# Redesigning an antibody against a DUF1918 domain

A lone tryptophan, the only one in the target's sequence, lies on a strand in a region rich in arginines. The target was a DUF1918 domain-containing protein from Actinomycetota, and the binder was an antibody Fv, the paired heavy-chain and light-chain variable domains.

Target sequence: MLNNGIGAQPYAPEPMPKGTRVRVRNTLGSWAGGFEIVGVDHTGYRLRRVSDGVVLPMPIVATEVRKS

Starting design: VH: QVQLVQSGAEVKKPGSSVKVSCKASGGTFSSLYISWVRQAPGQGLEWMGGISPLSGVTNYAQKFQGRVTITADESTSTAYMELSSLRSEDTAVYYCARDLPINDGRIYYYTGALDIWGQGTTVTVSS VL: QSALTQPASVSASPGQSITISCTGTSSDIGLLDYVSWYQQHPGKAPKLLIFDVKRRASGVSHRFSGSKSGNTASLTISGLQAEDEADYYCSSADDDNRIVFGTGTKVTVL

Predicted structure:
């Protein structure tokens, strides 16, 4: 697995690429779908809601994001 | 309180088009997502599509792709649904409805929760 | 995209509980928590009862509850009353936010 130079872990998964369709866990533990990755940084994934094209104002931490 | 008021009943001939209006009042039109749902006599509900009036982005049911056009006019707070190439099986009551977004401060999404409905517009297609 | 499957009819006596099933696929009900339930009386527009699987809409009686397991969502009406006699529809959305409705269930109060 990849070592990105920050707290390396031998088997940490690679970030999902831009364009990946994903679901996001909301604050109540429910899965919301209809999102697409448009960016990634050290804080998480930047997501666009496909139904209206709006990019969410904050990145979502990777543990709250899954492939659809 | 938000209300959706639709245009009146229509009688149409096969092969023609119909355009139904849905005027929103009592709220902020640009914050809405408007869906269109139809119901043929004695039949169930069928989602046709929806629009975000702010972005203009539309979403259509595959069955209606190519025949339906959904638009919005922010200046009049009105959404429109136009169905072309009408046939007798398009006879139905056509509803517009608000799709209430969920916003938990981190994510913002639509769930298909149609909590406010227009009164319905009866469209009858006959020769 | 096929309609979600519901029983055509369910009946019970006043005071009893009923459960209406709504079966879809792993790509709609199974994948996402986008289940809603509607009540429709004759000649009226549908009324939202439940959204996000189990959340009650404003003003809806606590006698209505929702759940899901796998690809099947359920609406339970406890303490059945005469005014609950109506048609009931489930809905879900897919990952493209396209809505699909169930086939509908007529509830009869005996």
């Amino acid at each position: 697995m990849l070592n990105n130079g920050i707290g390396a872990q031998p088997y940490a998964p690679e970030p999902m690429p831009k364009g990946t369709r994903v679901r996001v866990r909301n604050t109540l533990g429910s899965w919301a779908g209809g999102f697409e990755i448009v960016g990634v940084d050290h804080t998480g994934y930047r997501l666009r809601r496909v139904s209206d094209g709006v990019v969410l104002p904050m990145p979502i931490v990777a543990t709250e994001v899954r492939k659809s | 309180q938000v209300q959706l008021v639709q245009s009146g009943a229509e009688v149409k001939k096969p092969g023609s088009s119909v355009k139904v209006s849905c005027k929103a009042s009592g709220g902020t039109f640009s914050s809405l997502y408007i869906s269109w749902v139809r119901q043929a006599p004695g039949q169930g509900l069928e989602w046709m599509g929806g629009i975000s009036p702010l972005s203009g982005v539309t979403n259509y049911a595959q069955k209606f792709q190519g025949r339906v056009t959904i638009t919005a006019d922010e200046s009049t707070s009105t959404a429109y649904m136009e169905l072309s190439s009408l046939r007798s099986e398009d006879t139905a009551v056509y509803y517009c409805a608000r799709d209430l977004p969920i916003n938990d401060g981190r994510i913002y999404y639509y769930t298909g929760a149609l909590d406010i409905w227009g009164q319905g517009t009866t469209v009858t297609v006959s020769s | 995209q096929s309609a979600l499957t519901q029983p055509a009819s369910v009946s019970a006596s006043p005071g009893q509980s009923i459960t209406i099933s709504c079966t879809g696929t792993s790509s709609d009900i199974g994948l996402l928590d986008y289940v809603s339930w509607y009540q429709q009386h004759p000649g009226k527009a549908p009324k939202l009862l439940i959204f996000d699987v189990k959340r009650r809409a404003s003003g809806v009686s606590h006698r209505f509850s929702g759940s899901k397991s796998g690809n099947t969502a359920s609406l339970t009406i406890s303490g059945l009353q005469a005014e609950d006699e109506a048609d009931y529809y489930c809905s879900s959305a897919d990952d493209d936010n396209r809505i699909v409705f169930g086939t509908g269930t007529k509830v009869t109060v005996l």

Residues are numbered sequentially along each chain, not by an antibody convention. All structures and binding outcomes were computed, and none was measured in the laboratory. Each variant was built on the best design so far, the incumbent, and compared with it. The first incumbent was the starting design, which had no reliably modelled position on the target.

## Heavy-chain G105P and Y110F, light-chain L32E

In the presence of heavy-chain G105P and Y110F and light-chain L32E, predicted binding appeared unaffected. The changes restricted the CDR-H3 backbone, removed a hydroxyl from that loop and added a charge to CDR-L1. The binder still had no dependable placement, and the starting design stayed.

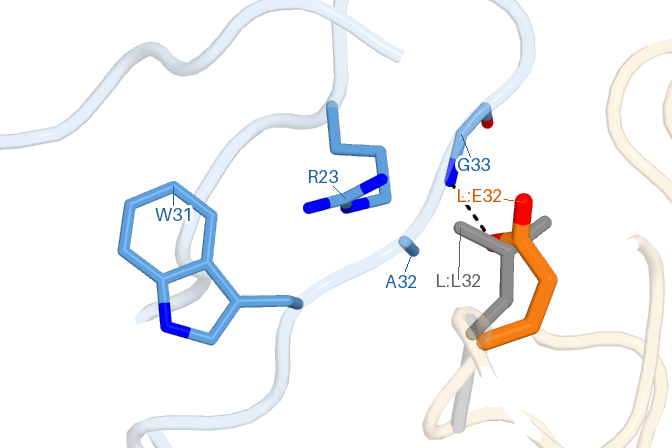
Light-chain L32E near target Arg23, Trp31, Ala32 and Gly33, with the old side chain gray, the new one orange and target residues blue. In every panel, a dashed line is a polar contact in that particular model; the text follows the consensus of the predictions, so the two can differ.

## Heavy-chain Y110F, light-chain L31D and N97D

Once heavy-chain Y110F and light-chain L31D and N97D were made, the binder was predicted to grip about as tightly as the incumbent. Contacts did emerge. Heavy-chain Phe110 lay against target Arg49 and Asp52, the backbone of light-chain Asp31 hydrogen-bonded to target Arg66, and light-chain Asp97 touched target Ser51. A definable interface was not enough, and the changes were dropped.

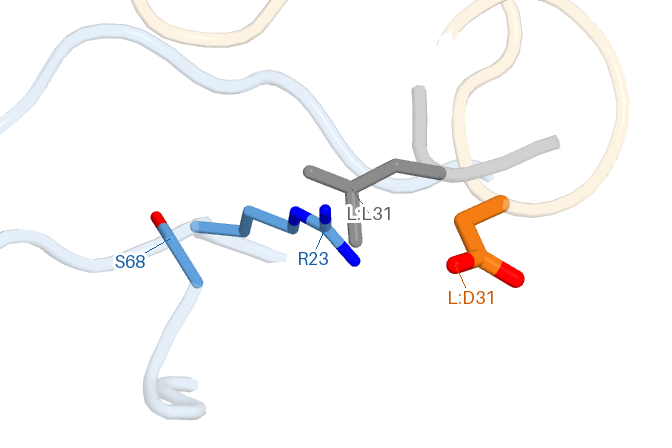
Light-chain L31D with target Arg23 and Ser68.

## Heavy-chain S55L and Y109G, light-chain N97Y

Compared with the incumbent, the binder carrying heavy-chain S55L and Y109G and light-chain N97Y showed a loss of predicted affinity. CDR-H2 and CDR-L3 gained bulk while CDR-H3 lost an aromatic ring. Neither design was placed reliably, so contacts could not explain the loss.

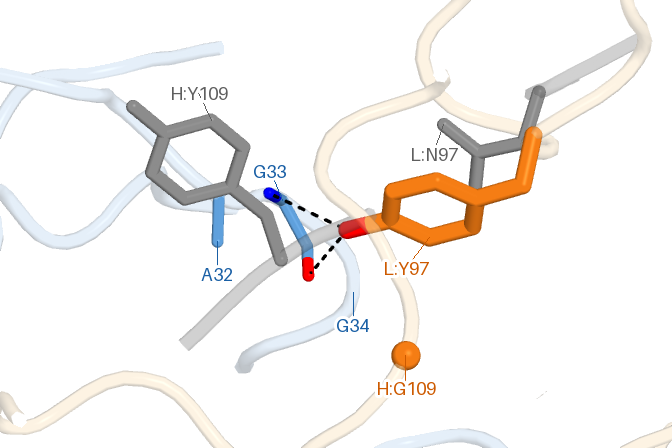
Light-chain N97Y and heavy-chain Y109G with target Ala32, Gly33 and Gly34, the old binder laid onto the new pose.

## Heavy-chain S52L, light-chain L31R and Y34R

The variant with heavy-chain S52L and light-chain L31R and Y34R lost computed affinity. Extra positive charge in CDR-L1 may have suited the arginine-rich target poorly. With no trustworthy pose and a simultaneous CDR-H2 change, that remained a guess.

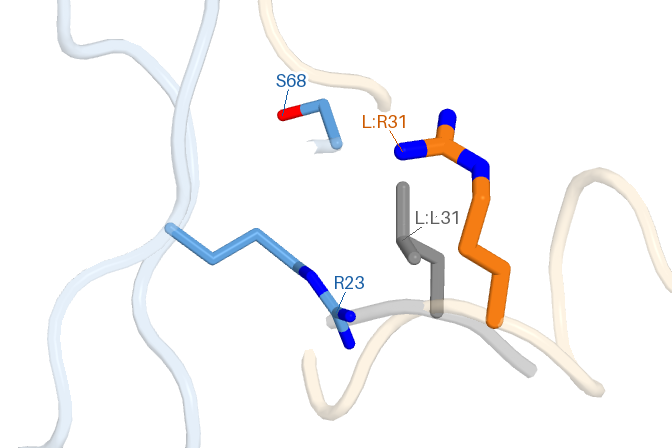
Light-chain L31R with target Arg23 and Ser68.

## Heavy-chain S31N

Heavy-chain S31N left predicted binding essentially unchanged. It exchanged one small polar side chain for another in CDR-H1, and the binder's position remained uncertain. The starting design was still the incumbent.

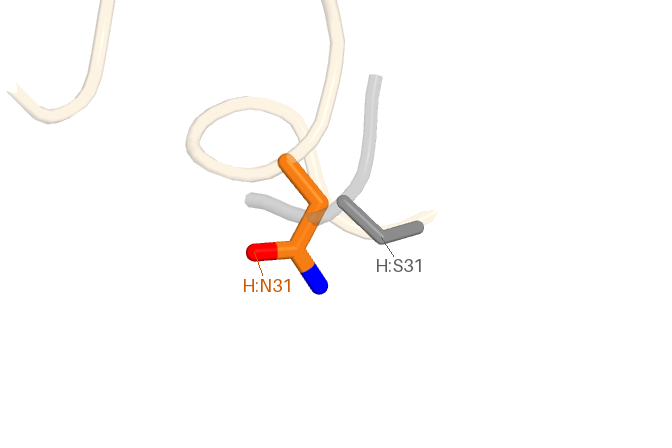
Heavy-chain S31N, with no target residue close enough to be drawn.

## Heavy-chain S31N, Y108Q and A113G

Relative to the incumbent, heavy-chain S31N, Y108Q and A113G seemed to favor complex formation in the model. The binder now settled on the target, with the backbone of heavy-chain Gln108 hydrogen-bonded to target Arg49. Heavy-chain Asn31 and Gly113 made no lasting contact.

S31N had done little alone, which pointed toward the CDR-H3 changes without separating them. Since the new bond used the backbone, they may have acted through loop shape. This variant became the incumbent.

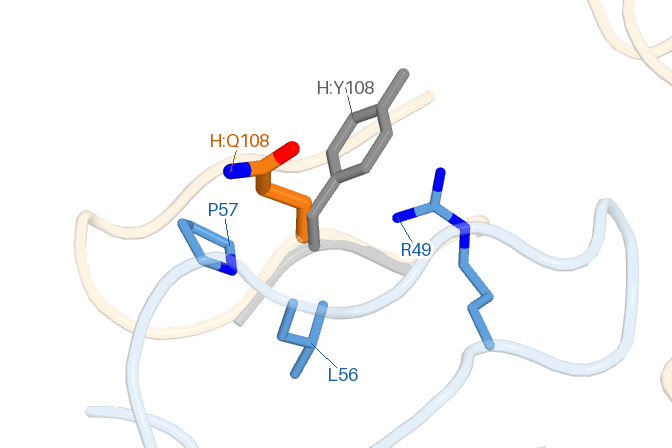
Heavy-chain Y108Q with target Arg49, Leu56 and Pro57.

## Heavy-chain R106I, light-chain D33Q and Y34F

With heavy-chain R106I and light-chain D33Q and Y34F present, predicted binding appeared diminished. In the incumbent, heavy-chain Arg106 had hydrogen-bonded to the backbone of target Arg25. Light-chain Asp33 and Tyr34 had done likewise with target Trp31 and Gly33, respectively. Each change removed or altered a polar group involved, and the pose became uncertain, but no single change could be blamed.

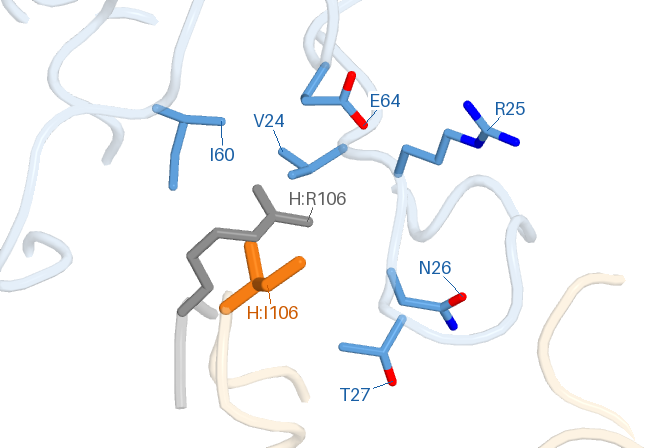
Heavy-chain R106I with target Val24, Arg25, Asn26, Thr27, Ile60 and Glu64.

## Light-chain D33M

Once light-chain D33M was made, the binder was expected to hold the target more loosely than the incumbent did. Light-chain Asp33 had rested on target Ser30 and bonded to the Trp31 backbone through both its own backbone and its side chain. Methionine could not replace the carboxylate, and the pose was lost. A short hydrogen-bond acceptor therefore seemed important here.

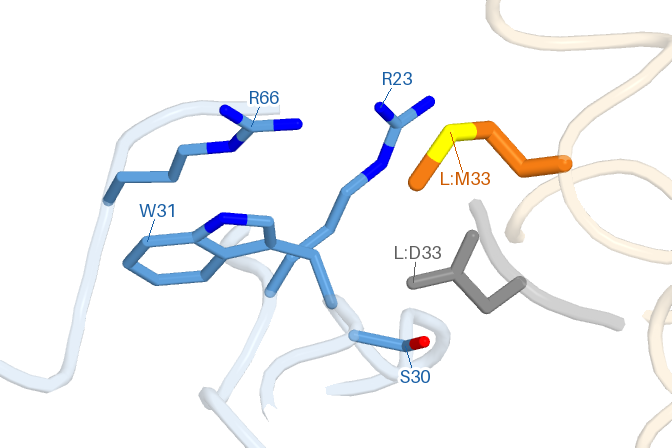
Light-chain D33M with target Arg23, Ser30, Trp31 and Arg66.

## Heavy-chain Y33G

Against the incumbent, the binder carrying heavy-chain Y33G showed lower predicted affinity. The CDR-H1 tyrosine had packed against target Ser51, and with glycine the binder no longer docked convincingly. The ring may have supplied useful contact surface, supported neighboring loops, or both.

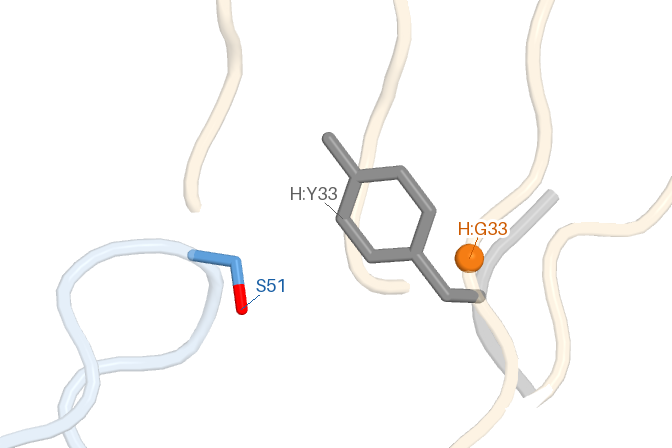
Heavy-chain Y33G with target Ser51.

## Heavy-chain S52G and Y110A

The variant combining heavy-chain S52G and Y110A lost modelled affinity. Heavy-chain Ser52 had touched target Asp52, and heavy-chain Tyr110 had lain against target Arg49. Trimming both left no reliable pose. Aromatic rings pack well against arginine, so losing the tyrosine was a plausible cause, though it was not isolated.

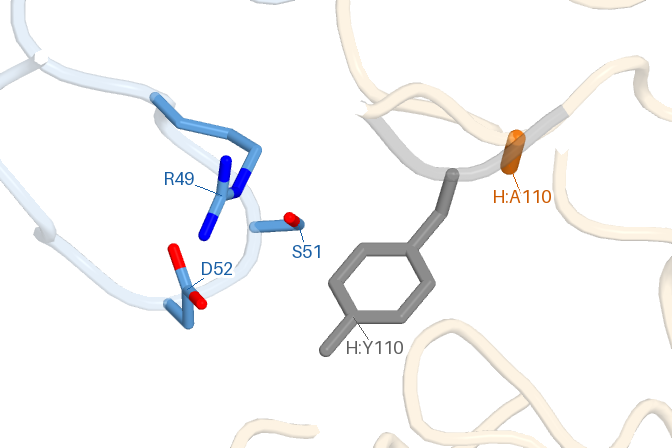
Heavy-chain Y110A with target Arg49, Ser51 and Asp52.

## Heavy-chain I107F

Heavy-chain I107F strengthened predicted binding. The isoleucine, in CDR-H3, had contacted target Val24, Asn26, Leu56 and Ile60. Phenylalanine gave up Ile60, kept the others and reached target Ala32 and Phe35, while heavy-chain Asp104 gained packing against target Asn26. The broad, flat ring probably covered this mostly nonpolar patch better than a branched side chain could. The change was carried forward.

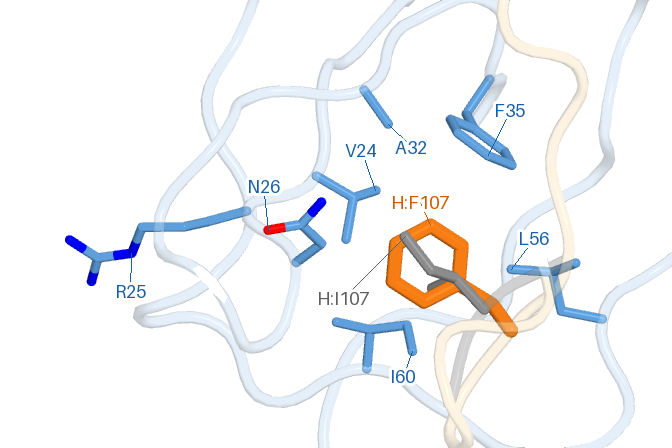
Heavy-chain I107F with target Val24, Arg25, Asn26, Ala32, Phe35, Leu56 and Ile60.

## Heavy-chain P101L, light-chain L32V

Relative to the incumbent, heavy-chain P101L with light-chain L32V seemed to favor the modelled complex. Heavy-chain Leu101 only grazed target Arg49, where proline had made no steady contact. Light-chain Val32 kept the leucine's contact with target Arg23 but lost that with Gly33.

The clearer gains lay elsewhere. The backbone of heavy-chain Asp104 bonded to target Thr27, and heavy-chain Arg106 packed on Thr27 and formed a salt bridge with target Glu64. CDR-H3 may have reseated itself, though either change could have been responsible. Both entered the incumbent.

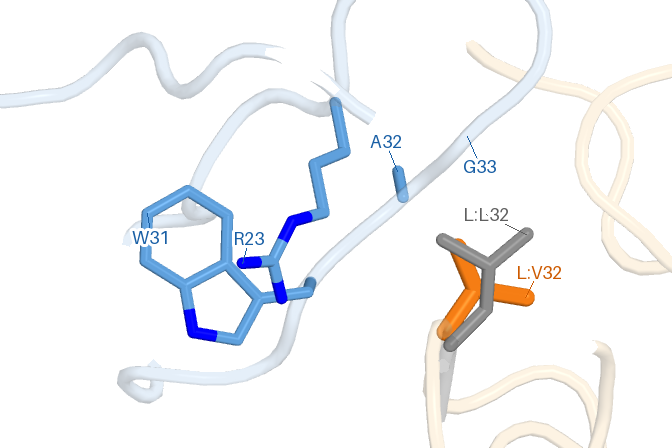
Light-chain L32V with target Arg23, Trp31, Ala32 and Gly33.

## Heavy-chain D104G and Y109M

In the presence of heavy-chain D104G and Y109M, predicted binding appeared greatly diminished. Heavy-chain Asp104 had packed on target Asn26 and Thr27 and hydrogen-bonded to the latter's backbone and side chain, whereas glycine merely brushed Thr27. Heavy-chain Tyr109 had bonded to target Asn26 and covered Ala32 and Phe35. Methionine touched target Val24 and Asn26 without that bond.

Heavy-chain Arg106 also lost its hold on target Arg25 and Thr27, suggesting that these CDR-H3 contacts supported one another. A new bond from light-chain Asp52 to target Ser30 did not compensate.

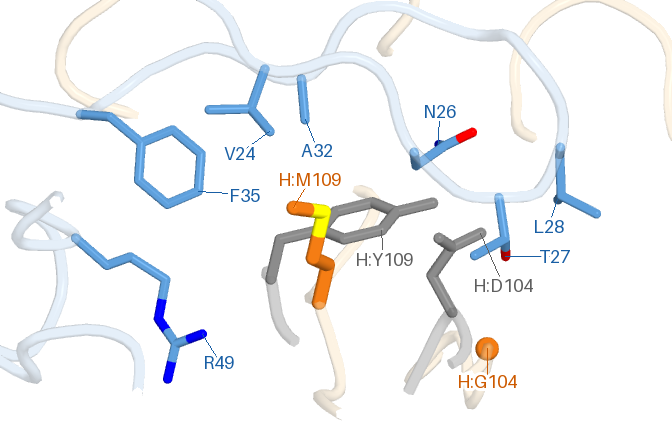
Heavy-chain Y109M and D104G with target Val24, Asn26, Thr27, Leu28, Ala32, Phe35 and Arg49.

## Heavy-chain S52H and S55Y

Once heavy-chain S52H and S55Y were made, the predicted grip was far looser than the incumbent's. Locally, the exchange looked reasonable. Heavy-chain His52 added a hydrogen bond to target Asp52, while heavy-chain Tyr55 traded serine's bond to that residue's backbone for packing on target Asp52 and Val54.

However, heavy-chain Asp104 and Arg106 lost contacts with target Thr27, and heavy-chain Phe107 left target Arg25. The bulkier CDR-H2 may have pushed CDR-H3 out of place.

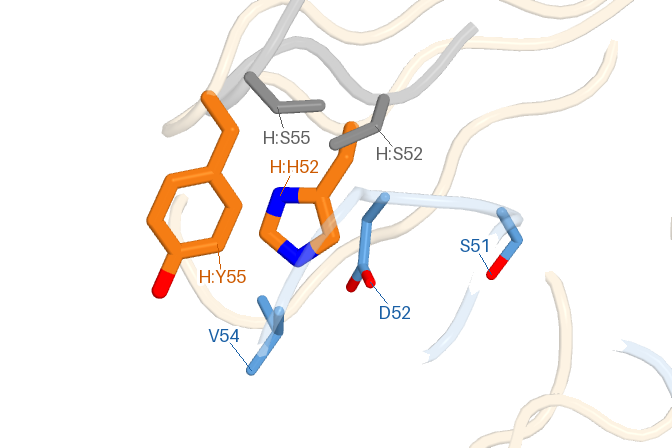
Heavy-chain S55Y and S52H with target Ser51, Asp52 and Val54.

## Light-chain L31H

Compared with the incumbent, the binder carrying light-chain L31H showed a loss of computed affinity. Histidine kept the backbone hydrogen bond to target Arg23 but not the leucine's packing against it. Heavy-chain Arg106 also slipped off target Thr27. Histidine may have fitted poorly beside the arginine, or the indirect loss may have mattered more.

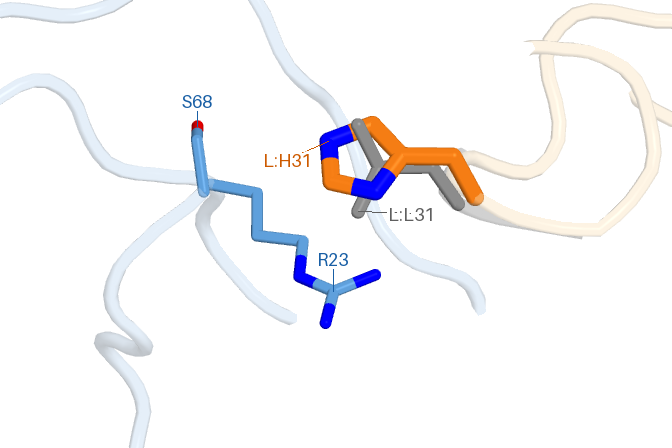
Light-chain L31H with target Arg23 and Ser68.

## Light-chain Y34A

Variant light-chain Y34A gained predicted affinity. The tyrosine had packed on target Ala32 and Gly33 and bonded to the Gly33 backbone, whereas alanine made no persistent contact. Light-chain Leu31 and Val32 also stopped packing on target Arg23, and heavy-chain Asp104 lost the bond from its own backbone to target Thr27.

These losses did not explain the gain. Relief of crowding was possible but unproven. The variant became the incumbent.

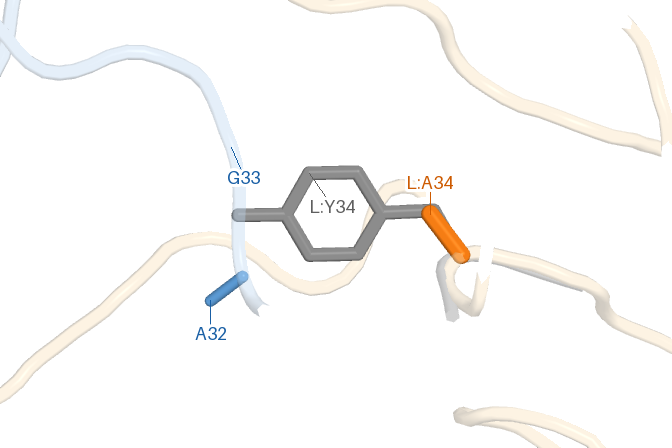
Light-chain Y34A with target Ala32 and Gly33.

## Heavy-chain Y109R

Heavy-chain Y109R sharply weakened predicted binding. Arginine kept the contact with target Ala32 but lost the tyrosine's hydrogen bond to target Asn26 and its packing on Phe35. Heavy-chain Asp104 let go of target Thr27 and bonded to Asn26 instead, while light-chain Asp95 gained a bond to target Ser68.

Here position 109 was changed alone. Together with the earlier glycine and methionine variants, the result suggested that this spot suited a ring tipped with a hydroxyl.

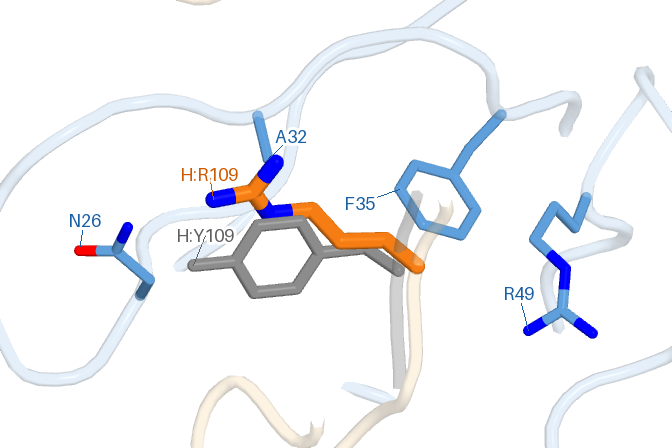
Heavy-chain Y109R with target Asn26, Ala32, Phe35 and Arg49.

## Heavy-chain L54N

Relative to the incumbent, heavy-chain L54N seemed to leave modelled complex formation unaffected. The CDR-H2 leucine had only skimmed target Asp52 and Val54, and asparagine made no consistent contact. Heavy-chain Val57 gained packing on target Ser51, and light-chain Asp95 a bond to target Ser68. Position 54 appeared peripheral, and the incumbent stayed.

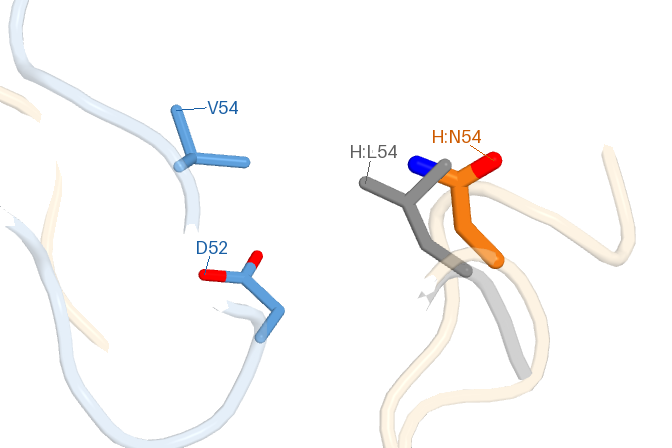
Heavy-chain L54N with target Asp52 and Val54.

## The resulting design

The best design carried heavy-chain S31N, P101L, I107F, Y108Q and A113G, with light-chain L32V and Y34A. Its predicted binding was far better than that of the starting design, and its interface was modelled with confidence.

Final design: VH: QVQLVQSGAEVKKPGSSVKVSCKASGGTFSNLYISWVRQAPGQGLEWMGGISPLSGVTNYAQKFQGRVTITADESTSTAYMELSSLRSEDTAVYYCARDLLINDGRFQYYTGGLDIWGQGTTVTVSS VL: QSALTQPASVSASPGQSITISCTGTSSDIGLVDAVSWYQQHPGKAPKLLIFDVKRRASGVSHRFSGSKSGNTASLTISGLQAEDEADYYCSSADDDNRIVFGTGTKVTVL

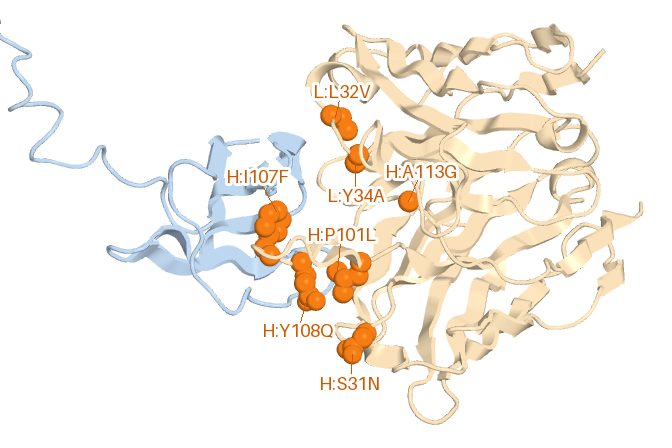
The final complex, with the target pale blue, the binder pale orange and side chains that differ from the start as orange spheres.

## What this target wanted from a binder

The predictions favored an interface centered on heavy-chain CDR-H3. Its Phe107 covered the nonpolar patch of target Val24, Ala32, Phe35 and Leu56, and its Tyr109 combined aromatic packing with a hydrogen bond to target Asn26. Charged side chains flanked them, with heavy-chain Asp104 bonded to target Thr27 and heavy-chain Arg106 to target Glu64 and the Arg25 backbone. Target Arg49 met the backbone of heavy-chain Gln108 and the ring of heavy-chain Tyr110.

Around target Ser51 and Asp52, the models favored the ring of heavy-chain Tyr33 and small serines at heavy-chain 52 and 55. On the light chain, they preferred aspartate at 33 for the target Trp31 backbone, leucine over histidine at 31 and alanine over tyrosine at 34. Light-chain Asp95 and Asp96 formed salt bridges with target Arg23 and Arg21, and light-chain Arg55 packed on target Leu28, although none of these was varied.

The predictions argued against replacing heavy-chain Tyr109, stripping the ring from heavy-chain Tyr33, making light-chain Asp33 nonpolar or enlarging both CDR-H2 serines together. Above all, they disfavored new local contacts that came at the cost of CDR-H3's hold on target Arg25, Asn26 and Thr27.